# Antibody Fv designs against p53 and DNA damage-regulated protein 1

The target is p53 and DNA damage-regulated protein 1 from Nematocera, or possibly one domain of it. The site is a helical surface where arginines and lysines lie among acidic, polar and a few hydrophobic residues.

Target sequence: MASNSRKMTEILQETERVADQVLMRKQELIALDKRRQETREAIRTIRKSFPQEDSKLWITVGSMLMKQKQPKALELLQKDADQIEEEIKRIRTEQKLLISRQRDLEHESPLRGFDLKPMSAAEINAIRSNLPQF

Starting Fv: VH: EVTLKESGPALVKPTQTLTLTCTFSGFSLSSSVTHAGWIRQPPGKALEWLANIRGNGKKYYNPSLKNRLTISKDTSKNQVVLTMTNMDPVDTATYYCARVDFGSFEVWGQGTMVTVSS VL: DIQMTQSPSSLSASVGDRVTITCLASEDIIKFLAWYQQKPGKAPKLLIYAASTLESGVPSRFSGSGSGTDYTLTISSLQPEDFATYYCQQSIDYPLTFGGGTKVEIK

Predicted complex (target, then binder):
């Protein structure tokens, strides 16, 4: 009985950890998409409203505000856009690995060998009260 | 104003290699902000993405067609080129080039119909 | 690969009708979604990107909404020039994938 409870606790603890990491990656992707859209609109605005190459423009690249001539402004914004796109790809790849791990944990459930009835809130809380705290 | 025009053969025999060229007008491919892609559409069917090339030269291909596709750009001619090997009748489609903006296809060429037949 | 499922595959509507087209992604795409309009014999035209942002020059009767896996394109008052096929497309993962299309026909 004790070894089954410990194994169940370990799987539930890992399942919660992986779920938190999936959510964290989603939040990072949302933030990167916001930066991507701001960069897209900045590039489009510069192309339409400041076609003269000798115009100096205030632009935001990441967290930095800079004054640059139009061709350099577009170059810097495109480099930031490329970096944003690569970071999106990296984080999405990490998220998909975590989702795959989450699916695997669902198939490893220690409840396979038990009654398939849902665990009560008291049972879930008892397991969680034994988890390590950080 | 940016326009794109596809060119290439209208008829290709099975097993041959298709080469399509997309010519940009009103915009320079030597700009680091220019990204391009290819999409096809079989008659009466949905759109299918083929390949993208970014301004920095990085390339992405549809893995269902991997090893058959090559995308490149020729900045001196303001052209993007798609090569597709081992053509088959199921590859009969209208082929579009497009300017890519963060994964969306913001400006499209008129398309060129390619028929693959004996 | 992310599968994009559009519904309905076709619909009939009258000028002035409100039309709603649904796009369902097989995975969370976090608003990395575009909508295109294609008229017969013509290339597609970008309408909406980032799920809800109208492309320049697109009439304000077009709008996009949604998050996660569920997205919609709405035409608030259908005009004669809006009879076309509409496609959604996700851009979060390679390969880039399109929906099967929704044909909007005159009733």
């Amino acid at each position: 009985m004790a070894s089954n409870s410990r194994k169940m606790t370990e799987i539930l603890q890992e399942t919660e950890r992986v779920a938190d990491q999936v959510l964290m990656r989603k939040q990072e992707l949302i933030a990167l998409d916001k930066r991507r859209q701001e960069t897209r609109e900045a590039i489009r605005t510069i192309r339409k409203s400041f076609p003269q190459e000798d115009s100096k423009l205030w632009i935001t690249v990441g967290s930095m505000l800079m004054k640059q001539k139009q061709p350099k402004a577009l170059e810097l914004l495109q480099k930031d856009a490329d970096q944003i796109e690569e970071e999106i790809k990296r984080i999405r790849t990490e998220q998909k690995l975590l989702i795959s791990r989450q699916r695997d944990l669902e198939h490893e459930s220690p409840l396979r060998g038990f009654d398939l009835k849902p665990m009560s809130a008291a049972e879930i809380n008892a397991i969680r009260s034994n988890l390590p705290q950080f | 104003e940016v326009t794109l025009k596809e060119s290439g053969p209208a008829l290709v025999k099975p097993t041959q290699t298709l080469t399509l060229t997309c010519t940009f007008s009103g915009f320079s491919l030597s700009s680091s902000v220019t990204h391009a892609g290819w999409i096809r559409q079989p008659p009466g069917k949905a759109l299918e993405w083929l390949a993208n090339i970014r301004g920095n030269g990085k390339k992405y291909y549809n893995p269902s067609l991997k090893n058959r596709l090559t995308i490149s750009k020729d900045t001196s001619k303001n052209q993007v080129v798609l090569t597709m090997t081992n053509m088959d009748p199921v590859d009969t489609a209208t082929y579009y080039c497009a300017r890519v903006d963060f994964g969306s296809f913001e400006v499209w060429g008129q398309g060129t119909m390619v028929t693959v037949s004996s | 690969d992310i599968q994009m499922t559009q519904s309905p595959s076709s619909l009939s509507a009258s000028v002035g009708d409100r039309v709603t087209i649904t796009c369902l992604a097989s995975e969370d795409i976090i608003k990395f979604l575009a909508w295109y309009q294609q008229k017969p014999g013509k290339a597609p035209k970008l309408l909406i990107y980032a799920a809800s942002t109208l492309e320049s020059g697109v009439p304000s009767r077009f709008s996009g909404s949604g998050s996660g896996t569920d997205y919609t394109l709405t035409i608030s008052s259908l005009q004669p020039e809006d009879f076309a096929t509409y496609y959604c497309q996700q851009s979060i993962d390679y390969p880039l994938t399109f929906g099967g299309g929704t044909k909007v026909e005159i009733k």

Numbering is sequential along each chain. Binder residues are marked VH or VL, and unmarked residues belong to the target. All structures and binding changes come from computational predictions for each variant, not from measurements.

In the starting model, CDR-H3 sets VH D101 against R40 and R44, and VH F102 against R36, R40, A81 and E85. The other VH loops reach R47, Q78, D82 and E86, while VL contacts residues from K26 to K48 and from I88 to K96. Each design is made from, and compared with, the working design, meaning the best one so far.

## Design 1: VL S91→E

Carrying VL S91→E, the binder is predicted to attach to the target more firmly. The serine in CDR-L3 only grazes R36, whereas glutamate forms salt bridges with R36 and R40. Its longer reach and negative charge probably suit this pair of arginines. Among other shifts, VH E106 gains a salt bridge with R47 and VL D28 loses one with K26. This variant becomes the working design.

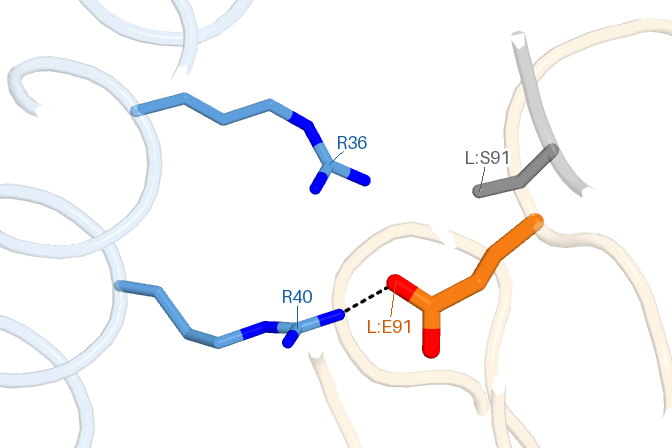
VL S91→E beside R36 and R40, with the old side chain in gray, the new one in orange and target residues in blue. The close-ups each come from a single predicted structure, whose polar contacts are dashed; the discussion ignores those that don't recur across predictions.

## Design 2: VL I92→F

With VL I92→F in place, the binder is expected to underperform the working design by a wide margin. The CDR-L3 isoleucine rests against R92, but the phenylalanine variant cannot be placed reliably on the target. The rigid ring may be too large for this spot, though there are no contacts to confirm it. Isoleucine stays.

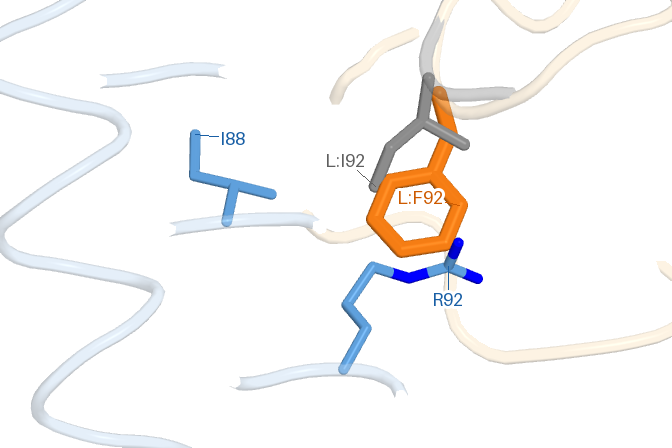
VL I92→F, overlaid on the earlier design's pose, with I88 and R92.

## Design 3: VH S32→A/R54→K

Predicted binding by the VH S32→A/R54→K variant surpasses that of the working design. In CDR-H1, serine only brushes L74, E75 and Q78, while alanine settles against E75. In CDR-H2, arginine pairs with D82 alone, while the flexible lysine bridges D82 and E85. VH E106 also gains a salt bridge with K48. Closer packing or wider charge pairing could be responsible, and neither substitution is tested alone. Both are carried forward.

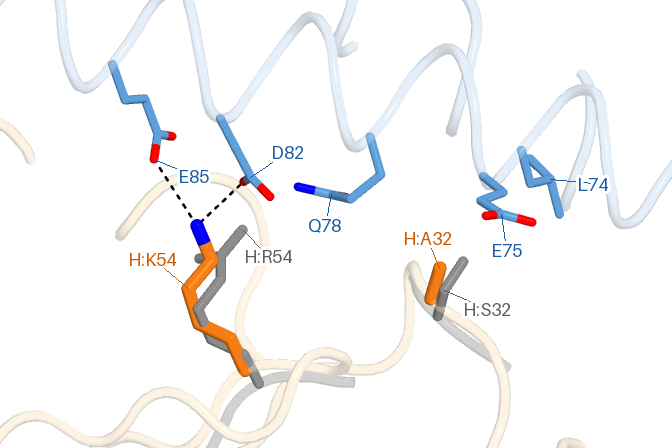
VH S32→A/R54→K with L74, E75, Q78, D82 and E85.

## Design 4: VH E106→W

Due to VH E106→W, the modelled interaction is severely undermined. The CDR-H3 glutamate forms salt bridges with R44, R47 and K48, whereas tryptophan lies against R40 and R44. Some contacts appear elsewhere, but VH A32 loses E75 and VH K54 loses E85. A bulky, neutral ring seems a poor replacement for an acid beside this basic cluster, and it is not kept.

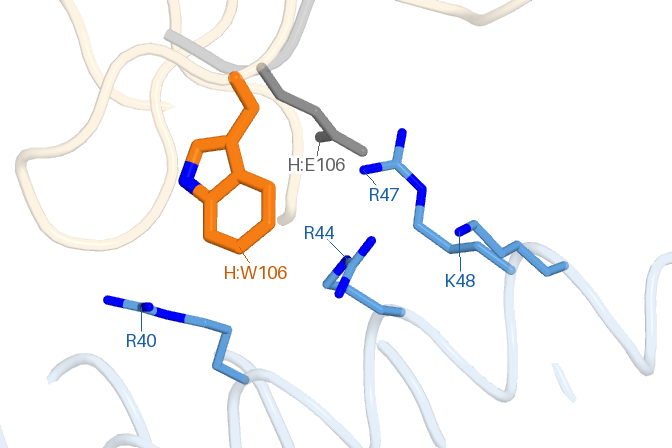
VH E106→W with R40, R44, R47 and K48.

## Design 5: VL I92→D

With VL I92→D, predicted binding weakens. Aspartate replaces packing against R92 with a salt bridge, but the adjacent VL D93 loses its own bridge to that arginine. The binder apparently gives up a nonpolar contact just to move an existing charge pair. The working design is unchanged.

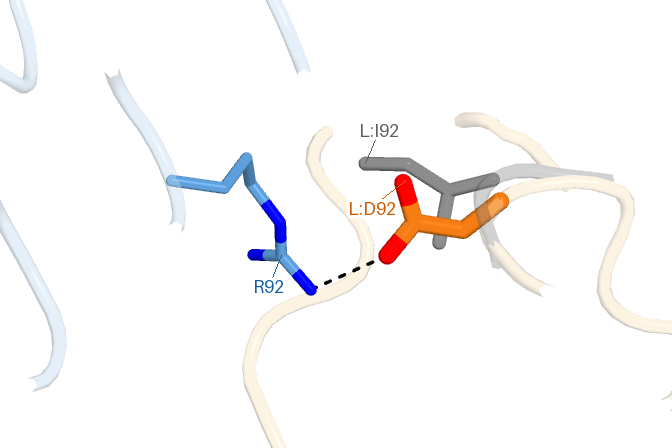
VL I92→D beside R92.

## Design 6: VH N56→P

Carrying VH N56→P, the binder is expected to attach less firmly. The CDR-H2 asparagine has only marginal contact with D82, and proline makes no consistent contact with the target. So small a loss hardly explains the result, although proline's restricted backbone may distort the loop. Asparagine is retained.

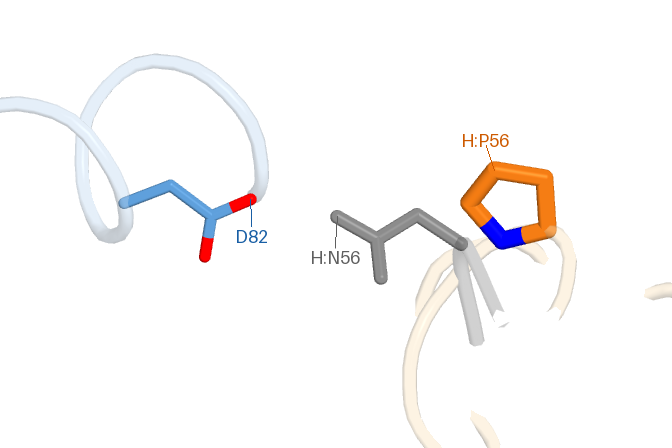
VH N56→P beside D82.

## Design 7: VH D101→G/VL T53→V

With VH D101→G/VL T53→V in place, the binder falls far short of the working design in the prediction. VH D101 has salt bridges with R40 and R44 and a backbone hydrogen bond with R40, while VL T53 in CDR-L2 scarcely reaches E41. The variant has no dependable bound arrangement. Losing the aspartate is the likelier cause, but the effects cannot be separated. Neither substitution is kept.

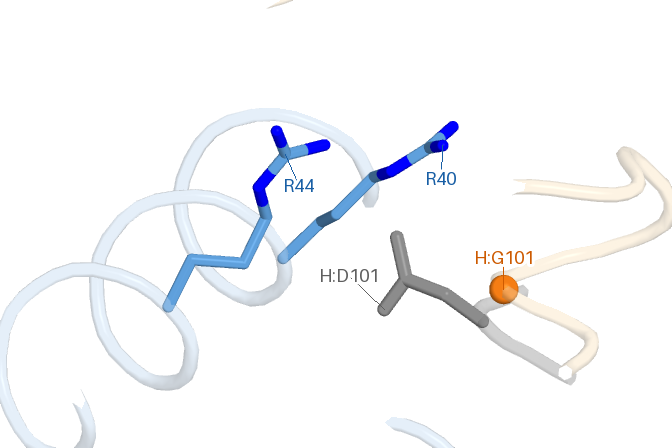
VH D101→G with R40 and R44.

## Design 8: VH D101→Y/VL E91→W

Computed binding by the VH D101→Y/VL E91→W variant trails far behind that of the working design. Between them, the two acids form salt bridges with R36, R40 and R44. With aromatic rings at both positions, the Fv's placement on the target is uncertain. Lost charge pairing and crowding are both plausible causes, at either position. Both acids stay.

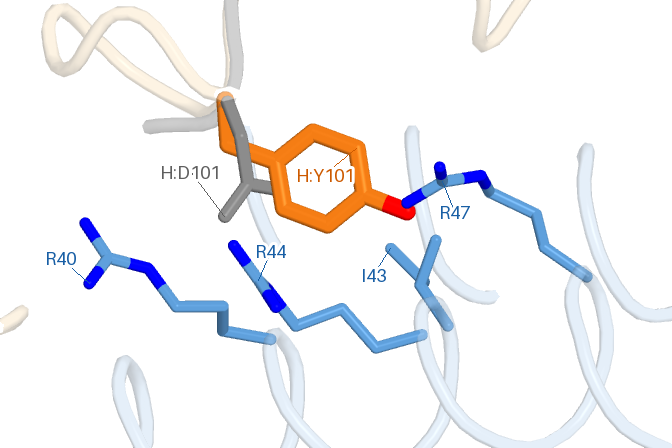
VH D101→Y, overlaid on the earlier design's pose, with R40, I43, R44 and R47.

## Design 9: VH R99→S/VL I92→V

VH R99→S/VL I92→V leaves the predicted interaction essentially undisturbed. VH R99 in CDR-H3 lies against R47 despite their shared positive charge. Serine has no lasting target contact, so lost packing may offset relieved repulsion. VL V92 meets R92 as isoleucine does, consistent with a preference for a modest aliphatic side chain. The pair is not adopted.

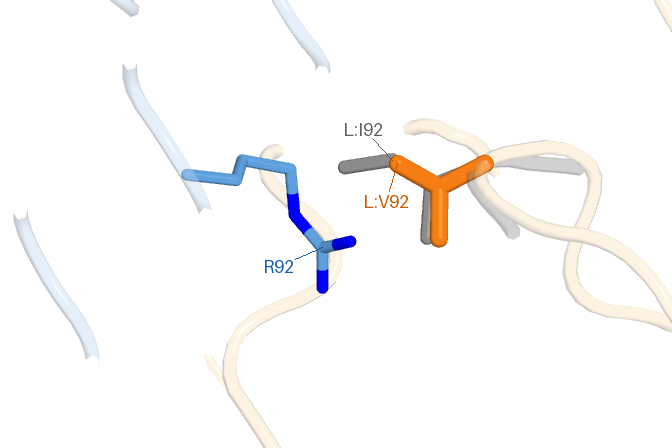
VL I92→V beside R92.

## Design 10: VL D28→R

With VL D28→R, binding is predicted to weaken sharply. This CDR-L1 position keeps its backbone hydrogen bond with R92, but arginine brings a positive charge close to K26. Repulsion is the likely explanation, even though the aspartate it replaces has no salt bridge in the working design. Aspartate is retained.

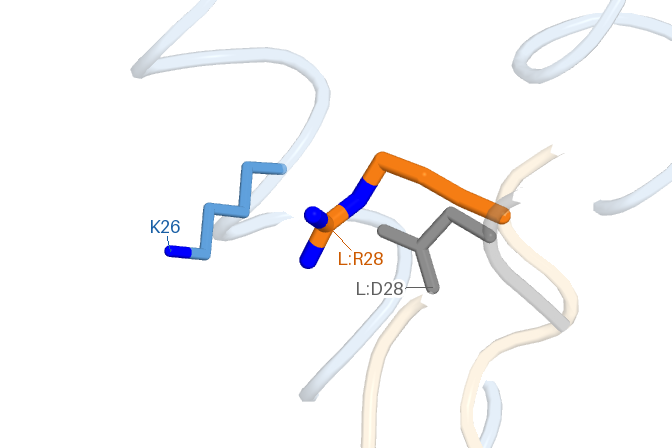
VL D28→R beside K26.

## Design 11: VL F32→G

Carrying VL F32→G, the binder is predicted to hold the target more firmly. The CDR-L1 phenylalanine sits against D33, R36 and I88, whereas glycine only skims R36. VL D28 also loses its backbone hydrogen bond with R92. These losses do not explain the gain, though removing the ring might ease crowding or let the loop adjust. This variant becomes the working design.

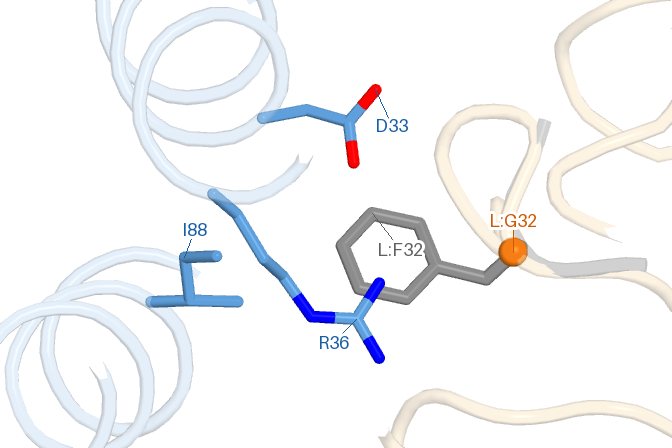
VL F32→G with D33, R36 and I88.

## Design 12: VH D101→T

With VH D101→T in place, the binder is expected to underperform the working design. Threonine preserves the backbone hydrogen bond with R40 but cannot form aspartate's salt bridges with R40 and R44. VH E106 also loses its bridge to K48. Because the substitution comes alone, it suggests that the negative charge here matters in its own right. Aspartate stays.

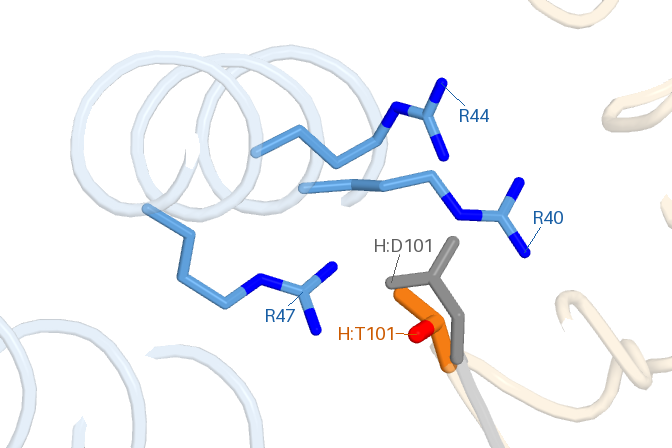
VH D101→T with R40, R44 and R47.

## Design 13: VL D93→W

Modelled binding by the VL D93→W variant resembles that of the working design. This CDR-L3 position exchanges a salt bridge with R92 for packing against I88 and R92. Among other changes, VH K58 gains a bridge to E86 and VL I92 loses its packing against R92. Gains and losses appear to balance, and the substitution is not carried forward.

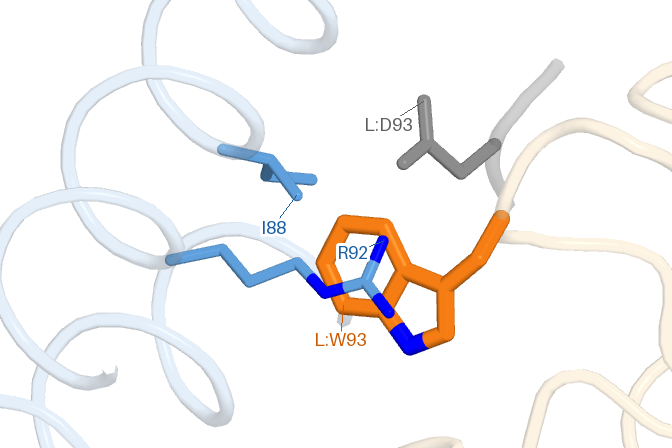
VL D93→W with I88 and R92.

## Design 14: VL I30→L

After VL I30→L, the computed interaction is about as strong as before. The CDR-L1 isoleucine contacts L29, and leucine extends that to D33 and I88. VL D28 regains its backbone hydrogen bond with R92, but VH F102 loses T39 and VL A50 loses Q37. The similar side chain seems just to redistribute contacts, so the working design stands.

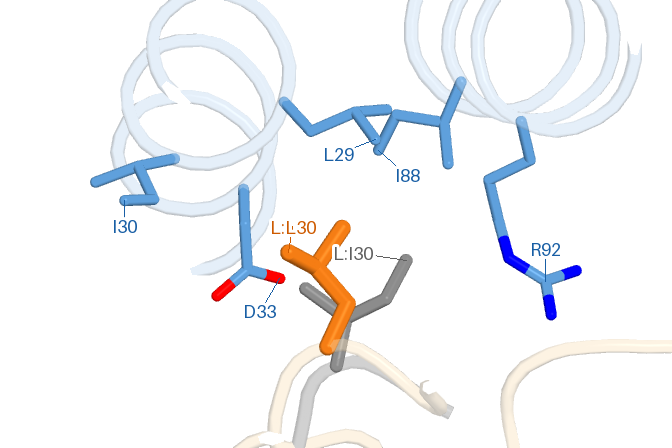
VL I30→L with the target's L29, I30, D33, I88 and R92.

## Design 15: VH E106→D

With VH E106→D, predicted binding holds steady. The shorter aspartate gives up the salt bridges with R44, R47 and K48 and only just reaches the two arginines. At R47, VH V33 gains a backbone hydrogen bond and VH R99 loses its packing. The bridges thus look dispensable, and tryptophan's penalty here more likely reflects bulk or the removal of negative charge. Glutamate is retained.

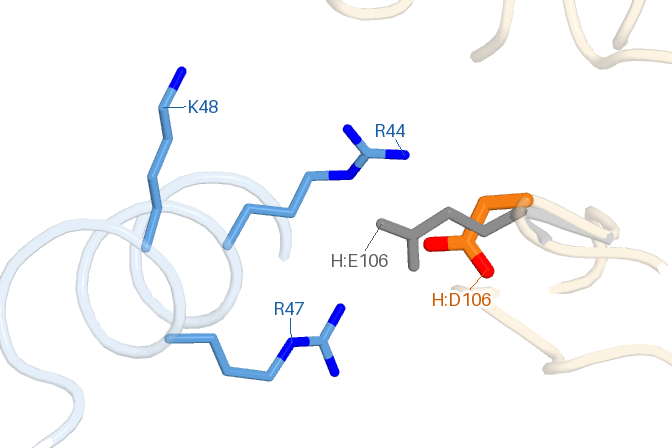
VH E106→D with R44, R47 and K48.

## Design 16: VH D101→E/VL E27→W

Carrying VH D101→E/VL E27→W, the binder is expected to attach with about equal firmness. VH E101 keeps aspartate's interactions with R40 and R44, adding a salt bridge with R47 and packing against R44. In CDR-L1, tryptophan trades bridges with R92 and K96 for packing against K96 and I99. Both changes may be neutral, or one may cancel the other. Neither is adopted.

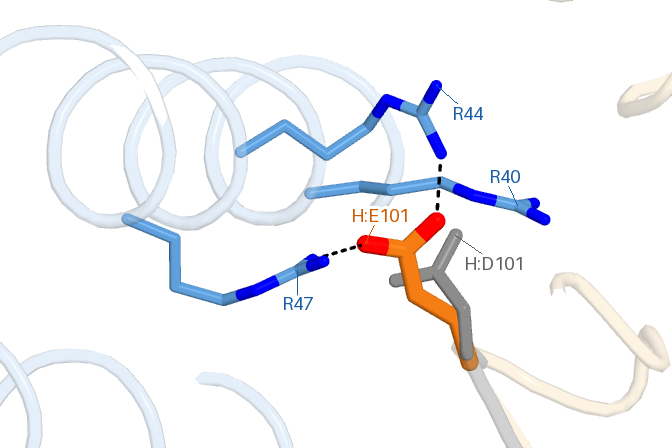
VH D101→E with R40, R44 and R47.

## Design 17: VH A32→R/D101→S

With VH A32→R/D101→S in place, the binder is predicted to underperform the working design. Arginine extends alanine's contact with E75 to Q78 and K79 and forms a salt bridge with D82. Serine, however, loses the bridges with R40 and R44 and is left just brushing R40. The missing acid probably outweighs any gain, in line with the threonine variant, although the arginine is never tested alone. The pair is not kept.

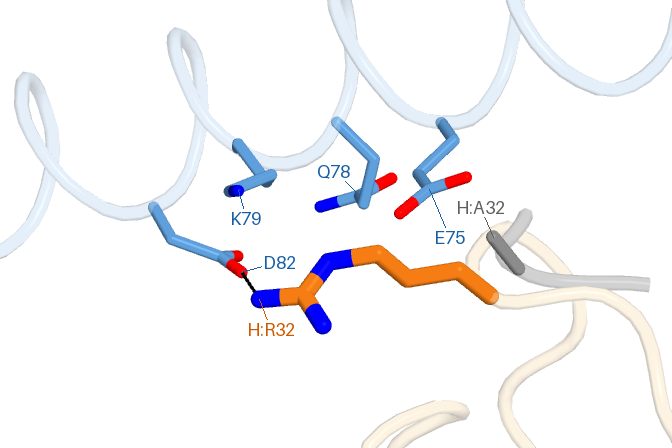
VH A32→R with E75, Q78, K79 and D82.

## The final design: VH S32→A/R54→K and VL F32→G/S91→E

Design 11 is the best overall. Its predicted binding is far better than that of the starting Fv, and its interface is modelled with confidence.

Final Fv: VH: EVTLKESGPALVKPTQTLTLTCTFSGFSLSSAVTHAGWIRQPPGKALEWLANIKGNGKKYYNPSLKNRLTISKDTSKNQVVLTMTNMDPVDTATYYCARVDFGSFEVWGQGTMVTVSS VL: DIQMTQSPSSLSASVGDRVTITCLASEDIIKGLAWYQQKPGKAPKLLIYAASTLESGVPSRFSGSGSGTDYTLTISSLQPEDFATYYCQQEIDYPLTFGGGTKVEIK

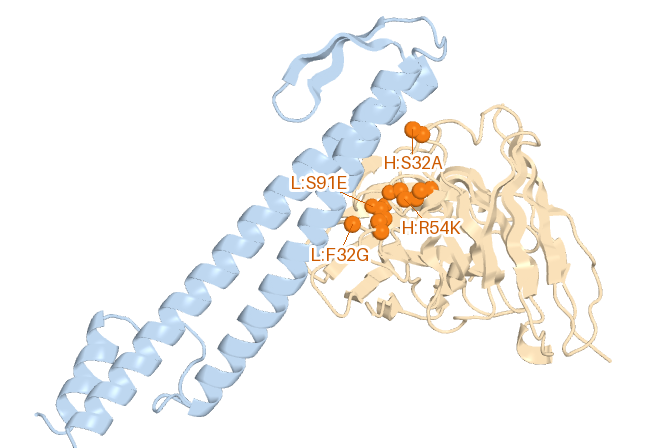
The whole final complex, with the target in pale blue, the binder in pale orange and side chains that differ from the start as orange spheres.

## What this target wants from a binder

The predictions favor acids facing R36, R40 and R44, most clearly glutamate at VL 91 and aspartate, or perhaps glutamate, at VH 101. Either acid serves at VH 106. In the final model, VH F102 and VL Y49 supply aromatic packing around these arginines, VL E55 pairs with R44, and VH V33 and VH H35 contact Q78, though none of these is varied.

At the acidic patch of E75, D82 and E85, the predictions favor alanine at VH 32 together with lysine at VH 54. They also prefer glycine to phenylalanine at VL 32, and a modest aliphatic residue at VL 92. There is more latitude at VL 30, which accepts leucine, and VL 93, which accepts tryptophan.

The predictions argue against removing the acid at VH 101, a large ring at VH 106 or VL 92, aspartate at VL 92, arginine at VL 28 near K26, and proline at VH 56. Matching charge and size appears to be a better guide on this surface than simply adding contacts.